# Designing a helical minibinder for a phage tail assembly protein

How does a small helical protein grip a surface that mixes grease with charge? The site considered here, on a phage tail assembly protein from Flavobacteriales, presents leucine, isoleucine, valine and alanine among lysines and glutamates. A binder must cover the nonpolar groups while leaving the charged ones in contact with water or a suitable partner.

The target sequence is: MSYDLQALKAQHGNKLSELKFTTSEDQELTFVLKKPTRSVIEAIALLKSDSSKTSKASKIMLANCVVAGPMEELEDGEVYATVLEVVGKLFTKASFEVKKL

The starting binder, 83 residues long, is: SEESEEERQRKLARFLELLFSILDDLRSVVRRRRRRLGRRLTRREVERLANRLIGRYEDRLSEEQQEIAEAFMAFMVEEVMNE

Backbone model:
Amino acid sequence: MSYDLQALKAQHGNKLSELKFTTSEDQELTFVLKKPTRSVIEAIALLKSDSSKTSKASKIMLANCVVAGPMEELEDGEVYATVLEVVGKLFTKASFEVKKL
Amino acid sequence: SEESEEERQRKLARFLELLFSILDDLRSVVRRRRRRLGRRLTRREVERLANRLIGRYEDRLSEEQQEIAEAFMAFMVEEVMNE
Repeated sequence: MSYDLQALKAQHGNKLSELKFTTSEDQELTFVLKKPTRSVIEAIALLKSDSSKTSKASKIMLANCVVAGPMEELEDGEVYATVLEVVGKLFTKASFEVKKL
Repeated sequence: SEESEEERQRKLARFLELLFSILDDLRSVVRRRRRRLGRRLTRREVERLANRLIGRYEDRLSEEQQEIAEAFMAFMVEEVMNE
């Protein structure tokens, strides 16, 4: 898959991440991801506090964060779960500090 | 201030409720168009309708609300395309 990185940066900002992975069926997929803004993170967190909205919250997060890639492949559960996990990690990467007990 | 945090959460909740009501409006408009045209709408046609519906509020949205609405629009289009 190819994408125009400069066009994506012009539209979404410079802080983009490329996700490449291979499915269990040996299909190589590439997605381009952006970090959600604080306001979007707060909206998603509020939706997740309502158990009836958790699935919608995940869909909103993916729709916001995935800016390029084979969107039709997200219908597959393995692909969906993989991309969702990586997007979730984009929120937490800066907080790897040791907890005191 | 404490007012800003609790009131901010309530304002956010009300804004999200508004966005879900706009999704319901989009569903209705798309169904009506599909019946009239005799075909499904394209992603681009749905995006255009979603932009029009959200556009009714753009002048009244804060910068943060605009960011949330933008994220919600992508979700709305996906929801309608998957029906």

Nothing here is measured: every structure and every effect on binding is a prediction.

Initially, binder helix 1 lays L12, L16 and F20 along a stretch of target that includes A43, L46 and L47. Binder helix 3 runs I68, A71, F72, A74 and F75 across target V40, I60, A63 and their neighbors. Salt bridges join binder R8 to target E42 and binder E79 to target K59.

All mutations are in the binder. Each candidate is built from, and compared with, the best design so far, called the parent.

## F20E

If F20E is applied to the binder, binding is predicted to go down. In helix 1, F20 rests against target L47, K53 and K56. Glutamate trades that packing for a salt bridge to K56, while binder L16 loses target A43 and binder E64 comes near the like-charged target E42. In this parent, the new ion pair apparently does not cover those costs, and F20 stays.

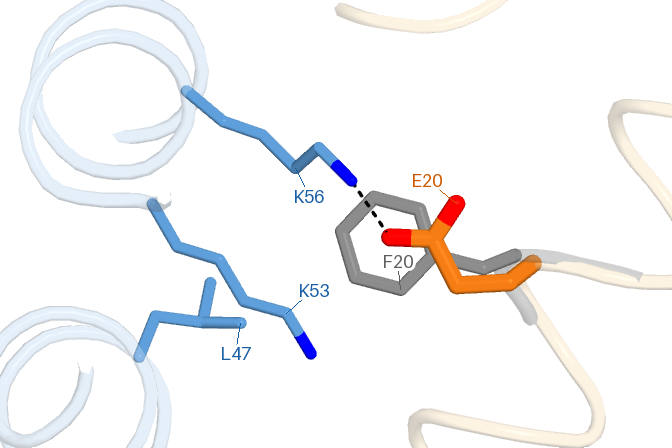
F20E beside target L47, K53 and K56, with the old side chain in gray, the new one in orange and target residues in blue. Throughout, dashed lines are the polar contacts of just the one model drawn; the text follows the consensus of the predictions, so the two can differ.

## L16V

L16V is expected to lower affinity sharply. L16, in helix 1, fits against target A43, L46 and L47; with valine, the binder can no longer be placed reliably. Valine is shorter and branches next to the backbone, so it probably both underfills the patch and suits the helix less well.

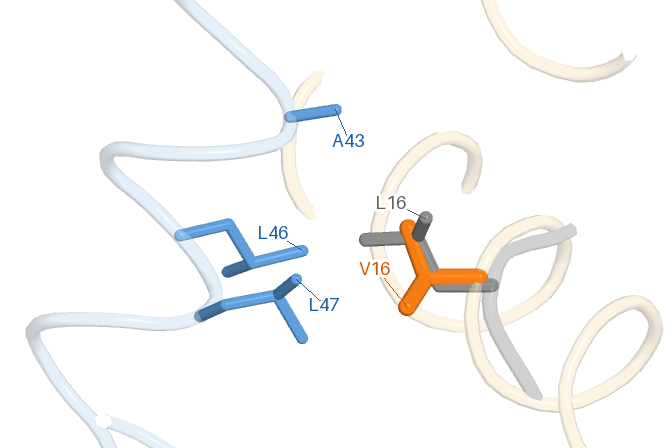
L16V near target A43, L46 and L47.

## R8L

The binder with R8L should bind less avidly than the parent. R8, early in helix 1, pairs with target E42, although it also lies near the positive target R38. Leucine makes no lasting contact. Keeping the salt bridge seems to matter more than relieving the repulsion.

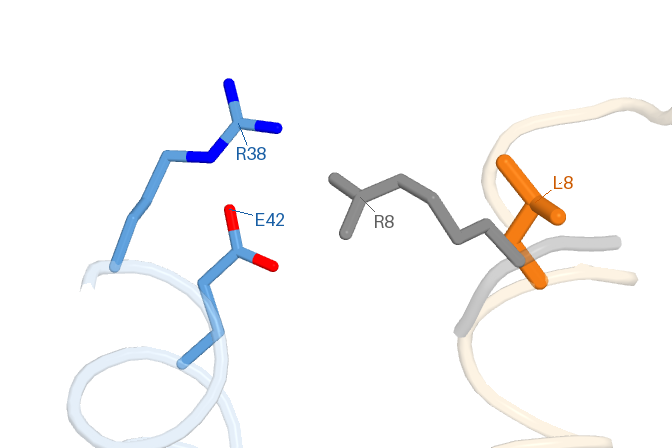
R8L with target R38 and E42.

## A74S

For this binder, A74S is predicted to hinder binding. Alanine and serine both touch target A63 from helix 3, so the contacts alone do not explain the loss. Plausibly, a hydroxyl is poorly compensated for giving up water beside a methyl group.

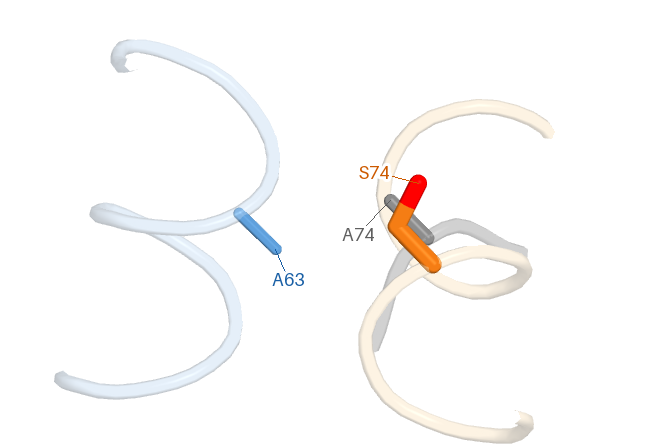
A74S opposite target A63.

## A71Y/N82A

Predicted binding after A71Y/N82A is much weaker. A71 nestles against target V40 and N64, whereas N82, at the end of helix 3, only grazes target E75. The candidate has no dependable binding geometry. Crowding by tyrosine in an alanine-sized space is the likely cause, though the two mutations are not separated.

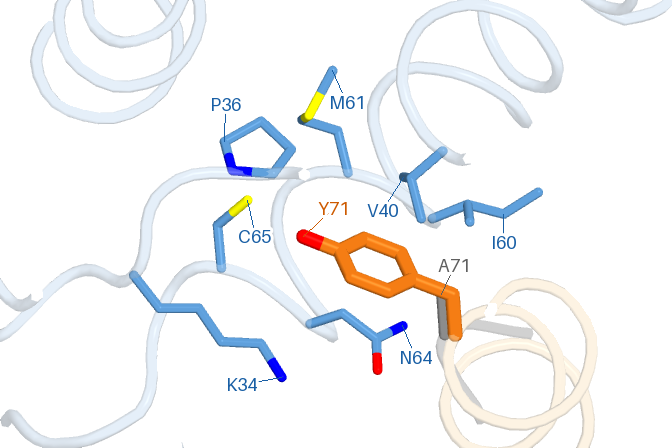
A71Y amid target K34, P36, V40, I60, M61, N64 and C65.

## E67D/N82A

If E67D/N82A is applied, binding is predicted to go up. In helix 3, E67 touches target T37 and hydrogen-bonds to both T37 and S39. The shorter aspartate keeps the packing on T37 without those bonds, and A82 gives up the faint contact with target E75.

The contacts do not account for the gain, and neither mutation can claim it alone. Both are carried into the new parent.

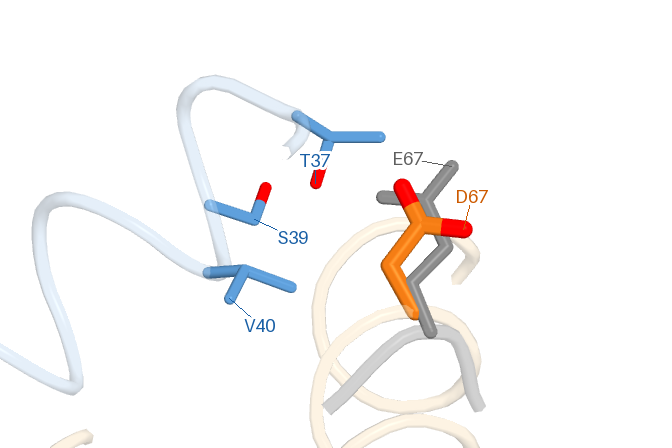
E67D near target T37, S39 and V40.

## L12A/F72K

L12A/F72K is expected to lower affinity greatly. In the parent, binder L12 covers target A43 and L46, and binder F72 meets target I60. No convincing complex is found for the candidate. Alanine removes nonpolar surface from helix 1, and lysine brings charge to a greasy contact on helix 3; either could be damaging.

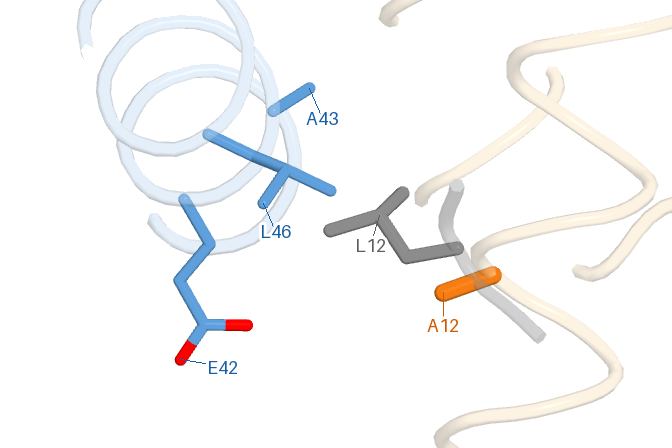
L12A laid onto the earlier design's pose, with target E42, A43 and L46.

## R8K/F72E

The binder with R8K/F72E should bind far less avidly than the parent. Its position on the target becomes uncertain. Lysine could in principle preserve the bridge from R8 to target E42, so suspicion falls on the carboxylate replacing F72 against target I60. Burying an unpaired charge is costly, but this pair cannot clear R8K.

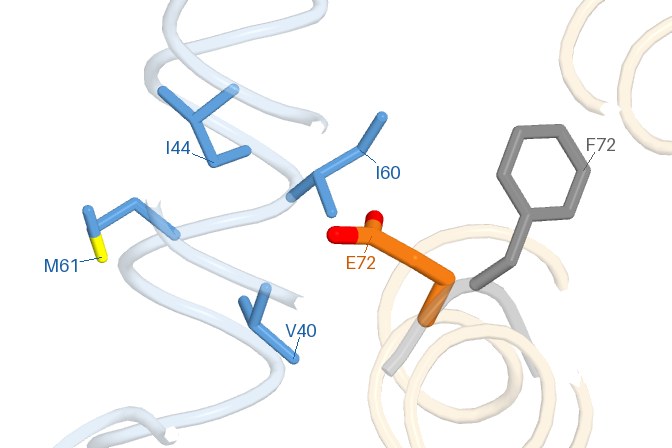
F72E laid onto the earlier design's pose, with target V40, I44, I60 and M61.

## R8V

R8V is predicted to hinder binding severely. Like leucine, valine forfeits the salt bridge to target E42 and finds no stable contact in its place. Its poor helix propensity may add to the damage, although the two substitutions are made in different parents.

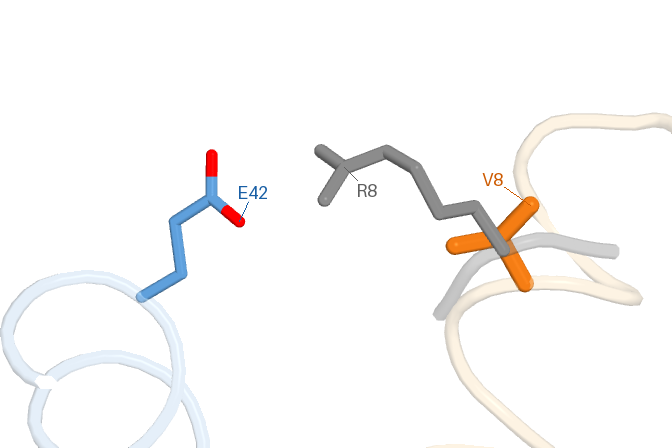
R8V and target E42.

## L16D/F75I

Computed binding after L16D/F75I is much weaker, with no trustworthy arrangement of the two chains. Aspartate puts charge where L16 covers target A43, L46 and L47. In helix 3, isoleucine replaces the broad ring of F75, which spans target K56, K59 and I60. Both contacts may suffer, and their shares of the loss are unknown.

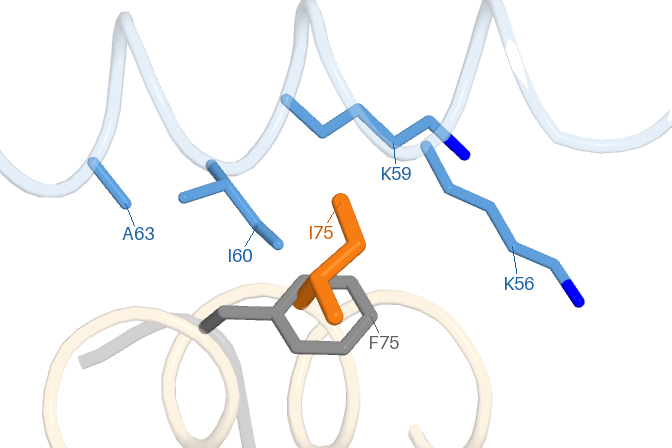
F75I with target K56, K59, I60 and A63.

## E78M

If E78M is applied, binding is predicted to rise. E78, late in helix 3, has no persistent partner on the target. Methionine reaches target K59, L62 and A63. Binder D67 also gains a hydrogen bond to target T37, and binder E79 now packs against K59.

A flexible nonpolar chain suits this spot, since lysine offers a hydrocarbon stem as well as a charged tip. The gain probably comes from extending the hydrophobic interface, and M78 joins the parent.

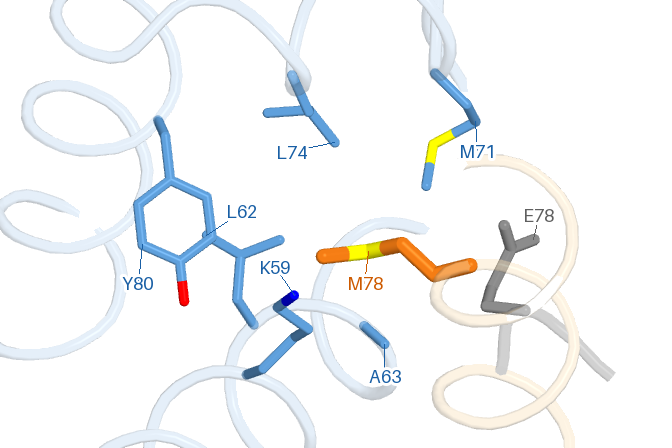
E78M with target K59, L62, A63, M71, L74 and Y80.

## F72L

F72L is expected to leave affinity roughly intact. Leucine preserves the contact with target I60, which binder F20 now touches too. Position 72 thus appears to need nonpolar bulk more than an aromatic ring. With no clear gain, the parent keeps F72.

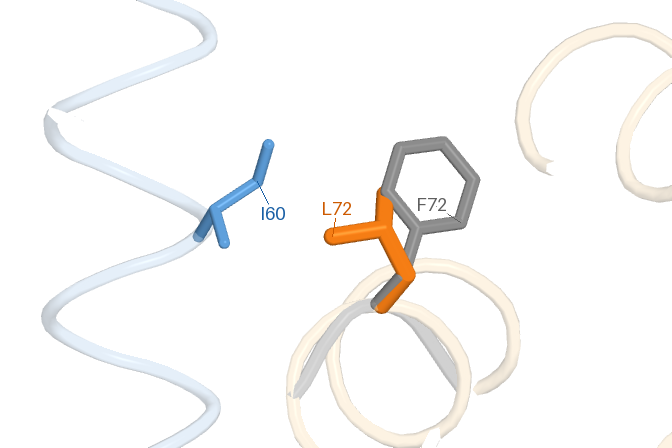
F72L against target I60.

## E64Y/A71D

The binder with E64Y/A71D should bind much less avidly than the parent. On helix 3, E64 leans on target S39, and A71 on target V40 and N64; the candidate yields no credible bound structure. Aspartate may be too large and too polar for position 71, but the tyrosine could also contribute.

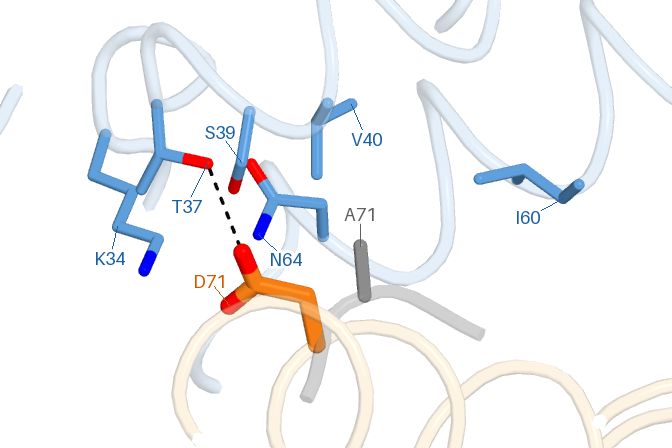
A71D among target K34, T37, S39, V40, I60 and N64.

## F20E

In the present parent, F20E is predicted to help binding. Glutamate again gives up the ring's contacts with target L47 and K53, but this time it packs along K56 as well as forming the salt bridge. The side effects seen earlier at binder L16 and E64 do not accompany the change.

The parent has acquired E67D, N82A and E78M since the first attempt. Perhaps a better-seated helix 3 makes the ring dispensable and lets the ion pair pay off. A mutation's effect can depend on its background, and E20 is now carried forward.

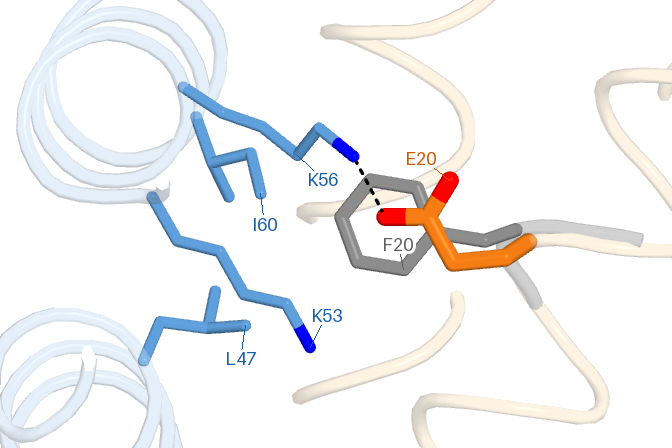
F20E with target L47, K53, K56 and I60.

## L12V

Predicted binding after L12V is far weaker. Valine retains target E42 and A43 but loses L46, and the binder shifts. Binder D67 loses its hydrogen bond to target T37, binder E64 leaves target S39, and binder R43, in helix 2, swaps target M71 for a salt bridge to target E75.

Binder L16 picks up target L46 and binder L19 reaches target I60, evidently without compensating. Leucine's length at position 12 seems to help set the whole binding geometry.

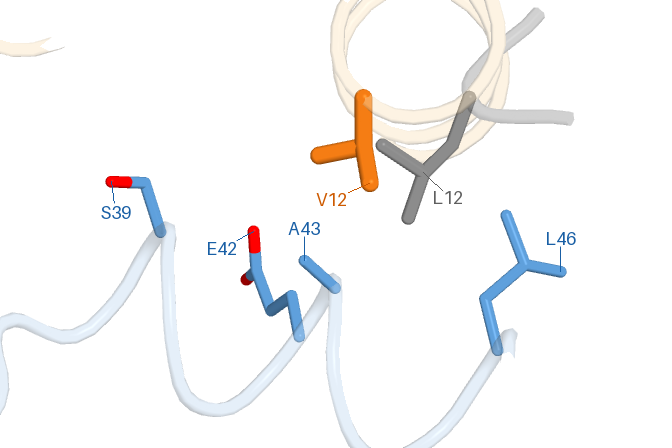
L12V with target S39, E42, A43 and L46.

## Q9R

If Q9R is applied, predicted binding stays about flat. Glutamine and arginine alike merely brush target L46 from helix 1. This peripheral position seems to leave the added charge in solvent, and the parent is unchanged.

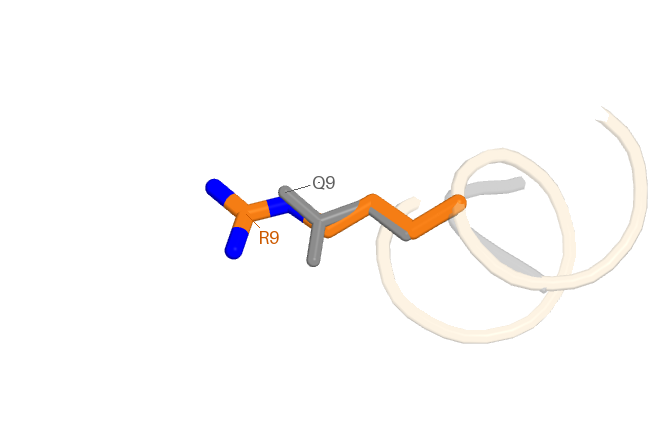
A close-up of Q9R, with no target residue near enough to be drawn.

## A13Q/A74N

A13Q/A74N is expected to lower affinity. Position 13 still skims target L46, and position 74 still meets target A63. Binder L16 gains target L46, but binder M78 loses target K59, binder R43 loses target M71, and the bridge from binder E70 to target K34 breaks. A larger polar group at 74 may unsettle helix 3, consistent with A74S, though A13Q is not ruled out.

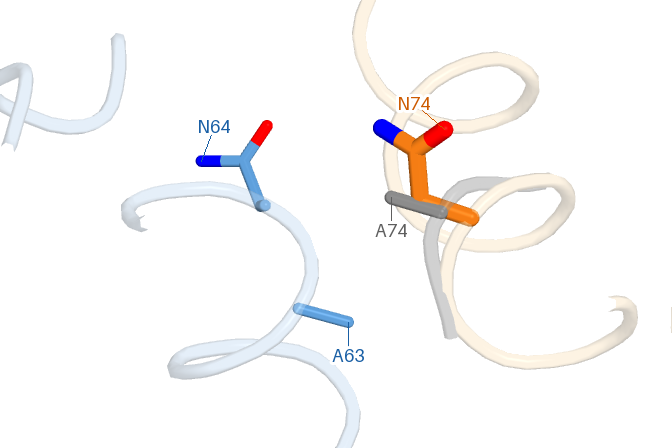
A74N beside target A63 and N64.

## Q65F

The binder with Q65F should bind less avidly than the parent. Neither side chain at this helix 3 position holds a contact with the target. Yet binder E64 loses target S39, and binder E70 loses its bridge to target K34. The ring seems to disturb the helix indirectly while adding no interface of its own.

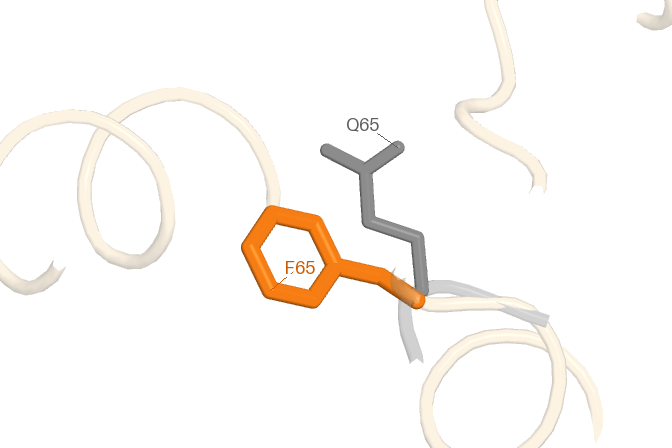
A close-up of Q65F, with no target residue within drawing range.

## L16I

L16I is predicted to hinder binding. Isoleucine keeps the parent's contact with target L47 and adds A43, while binder E20 gains a salt bridge to target K53 but stops packing on K56. The extra contacts do not yield a better design. Like valine, isoleucine branches beside the backbone, which probably suits this helical position less well than leucine's shape.

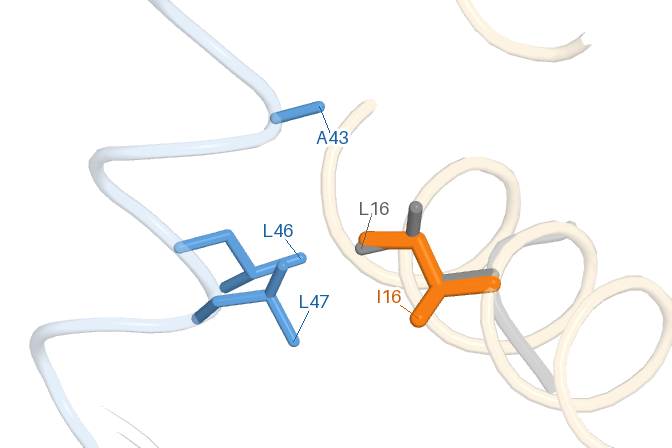
L16I near target A43, L46 and L47.

## The resulting design

The best design overall carries F20E/E67D/E78M/N82A and is predicted to bind far better than the start, with a confidently modelled interface.

Its sequence is: SEESEEERQRKLARFLELLESILDDLRSVVRRRRRRLGRRLTRREVERLANRLIGRYEDRLSEEQQDIAEAFMAFMVMEVMAE

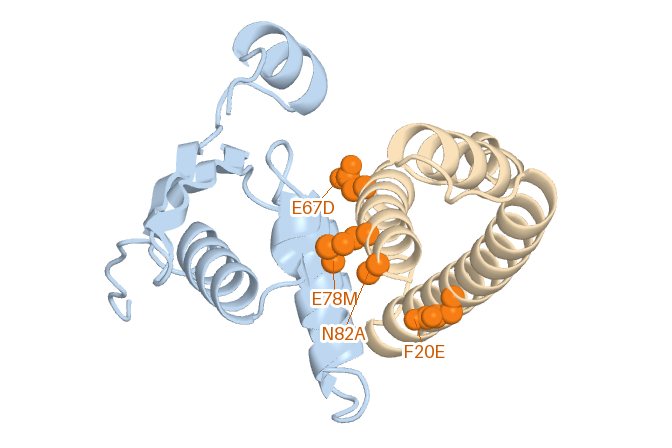
The whole final complex, with the target in pale blue, the binder in pale orange and side chains that differ from the start as orange spheres.

## What this target wants

The predictions favor a closely fitted nonpolar core. On binder helix 1, that means leucine at 12 and 16, covering target A43, L46 and L47. On helix 3, it means phenylalanine or leucine at 72 against target I60, and methionine at 78 against target K59 and A63. Alanine is favored at 74 and probably at 71, although 71 changes only in paired mutations. Binder I68 and F75 complete the core, but neither is varied alone.

Around the core, the predictions favor complementary charges: binder R8 for target E42 and, once helix 3 carries its mutations, binder E20 for target K56. The best model also pairs binder E70 and E79 with target K34 and K59, respectively, and hydrogen-bonds binder D67 to target T37. The benefit of D67 is seen only together with A82.

They disfavor valine at 12 or 16, isoleucine at 16, nonpolar replacements for R8, a polar group at 74 and an aromatic ring at 65. Paired mutations further suggest keeping bulk away from 71 and charge away from 16, 71 and 72. Position 20 shows that such preferences can reverse, so each is best judged in the design that will carry it.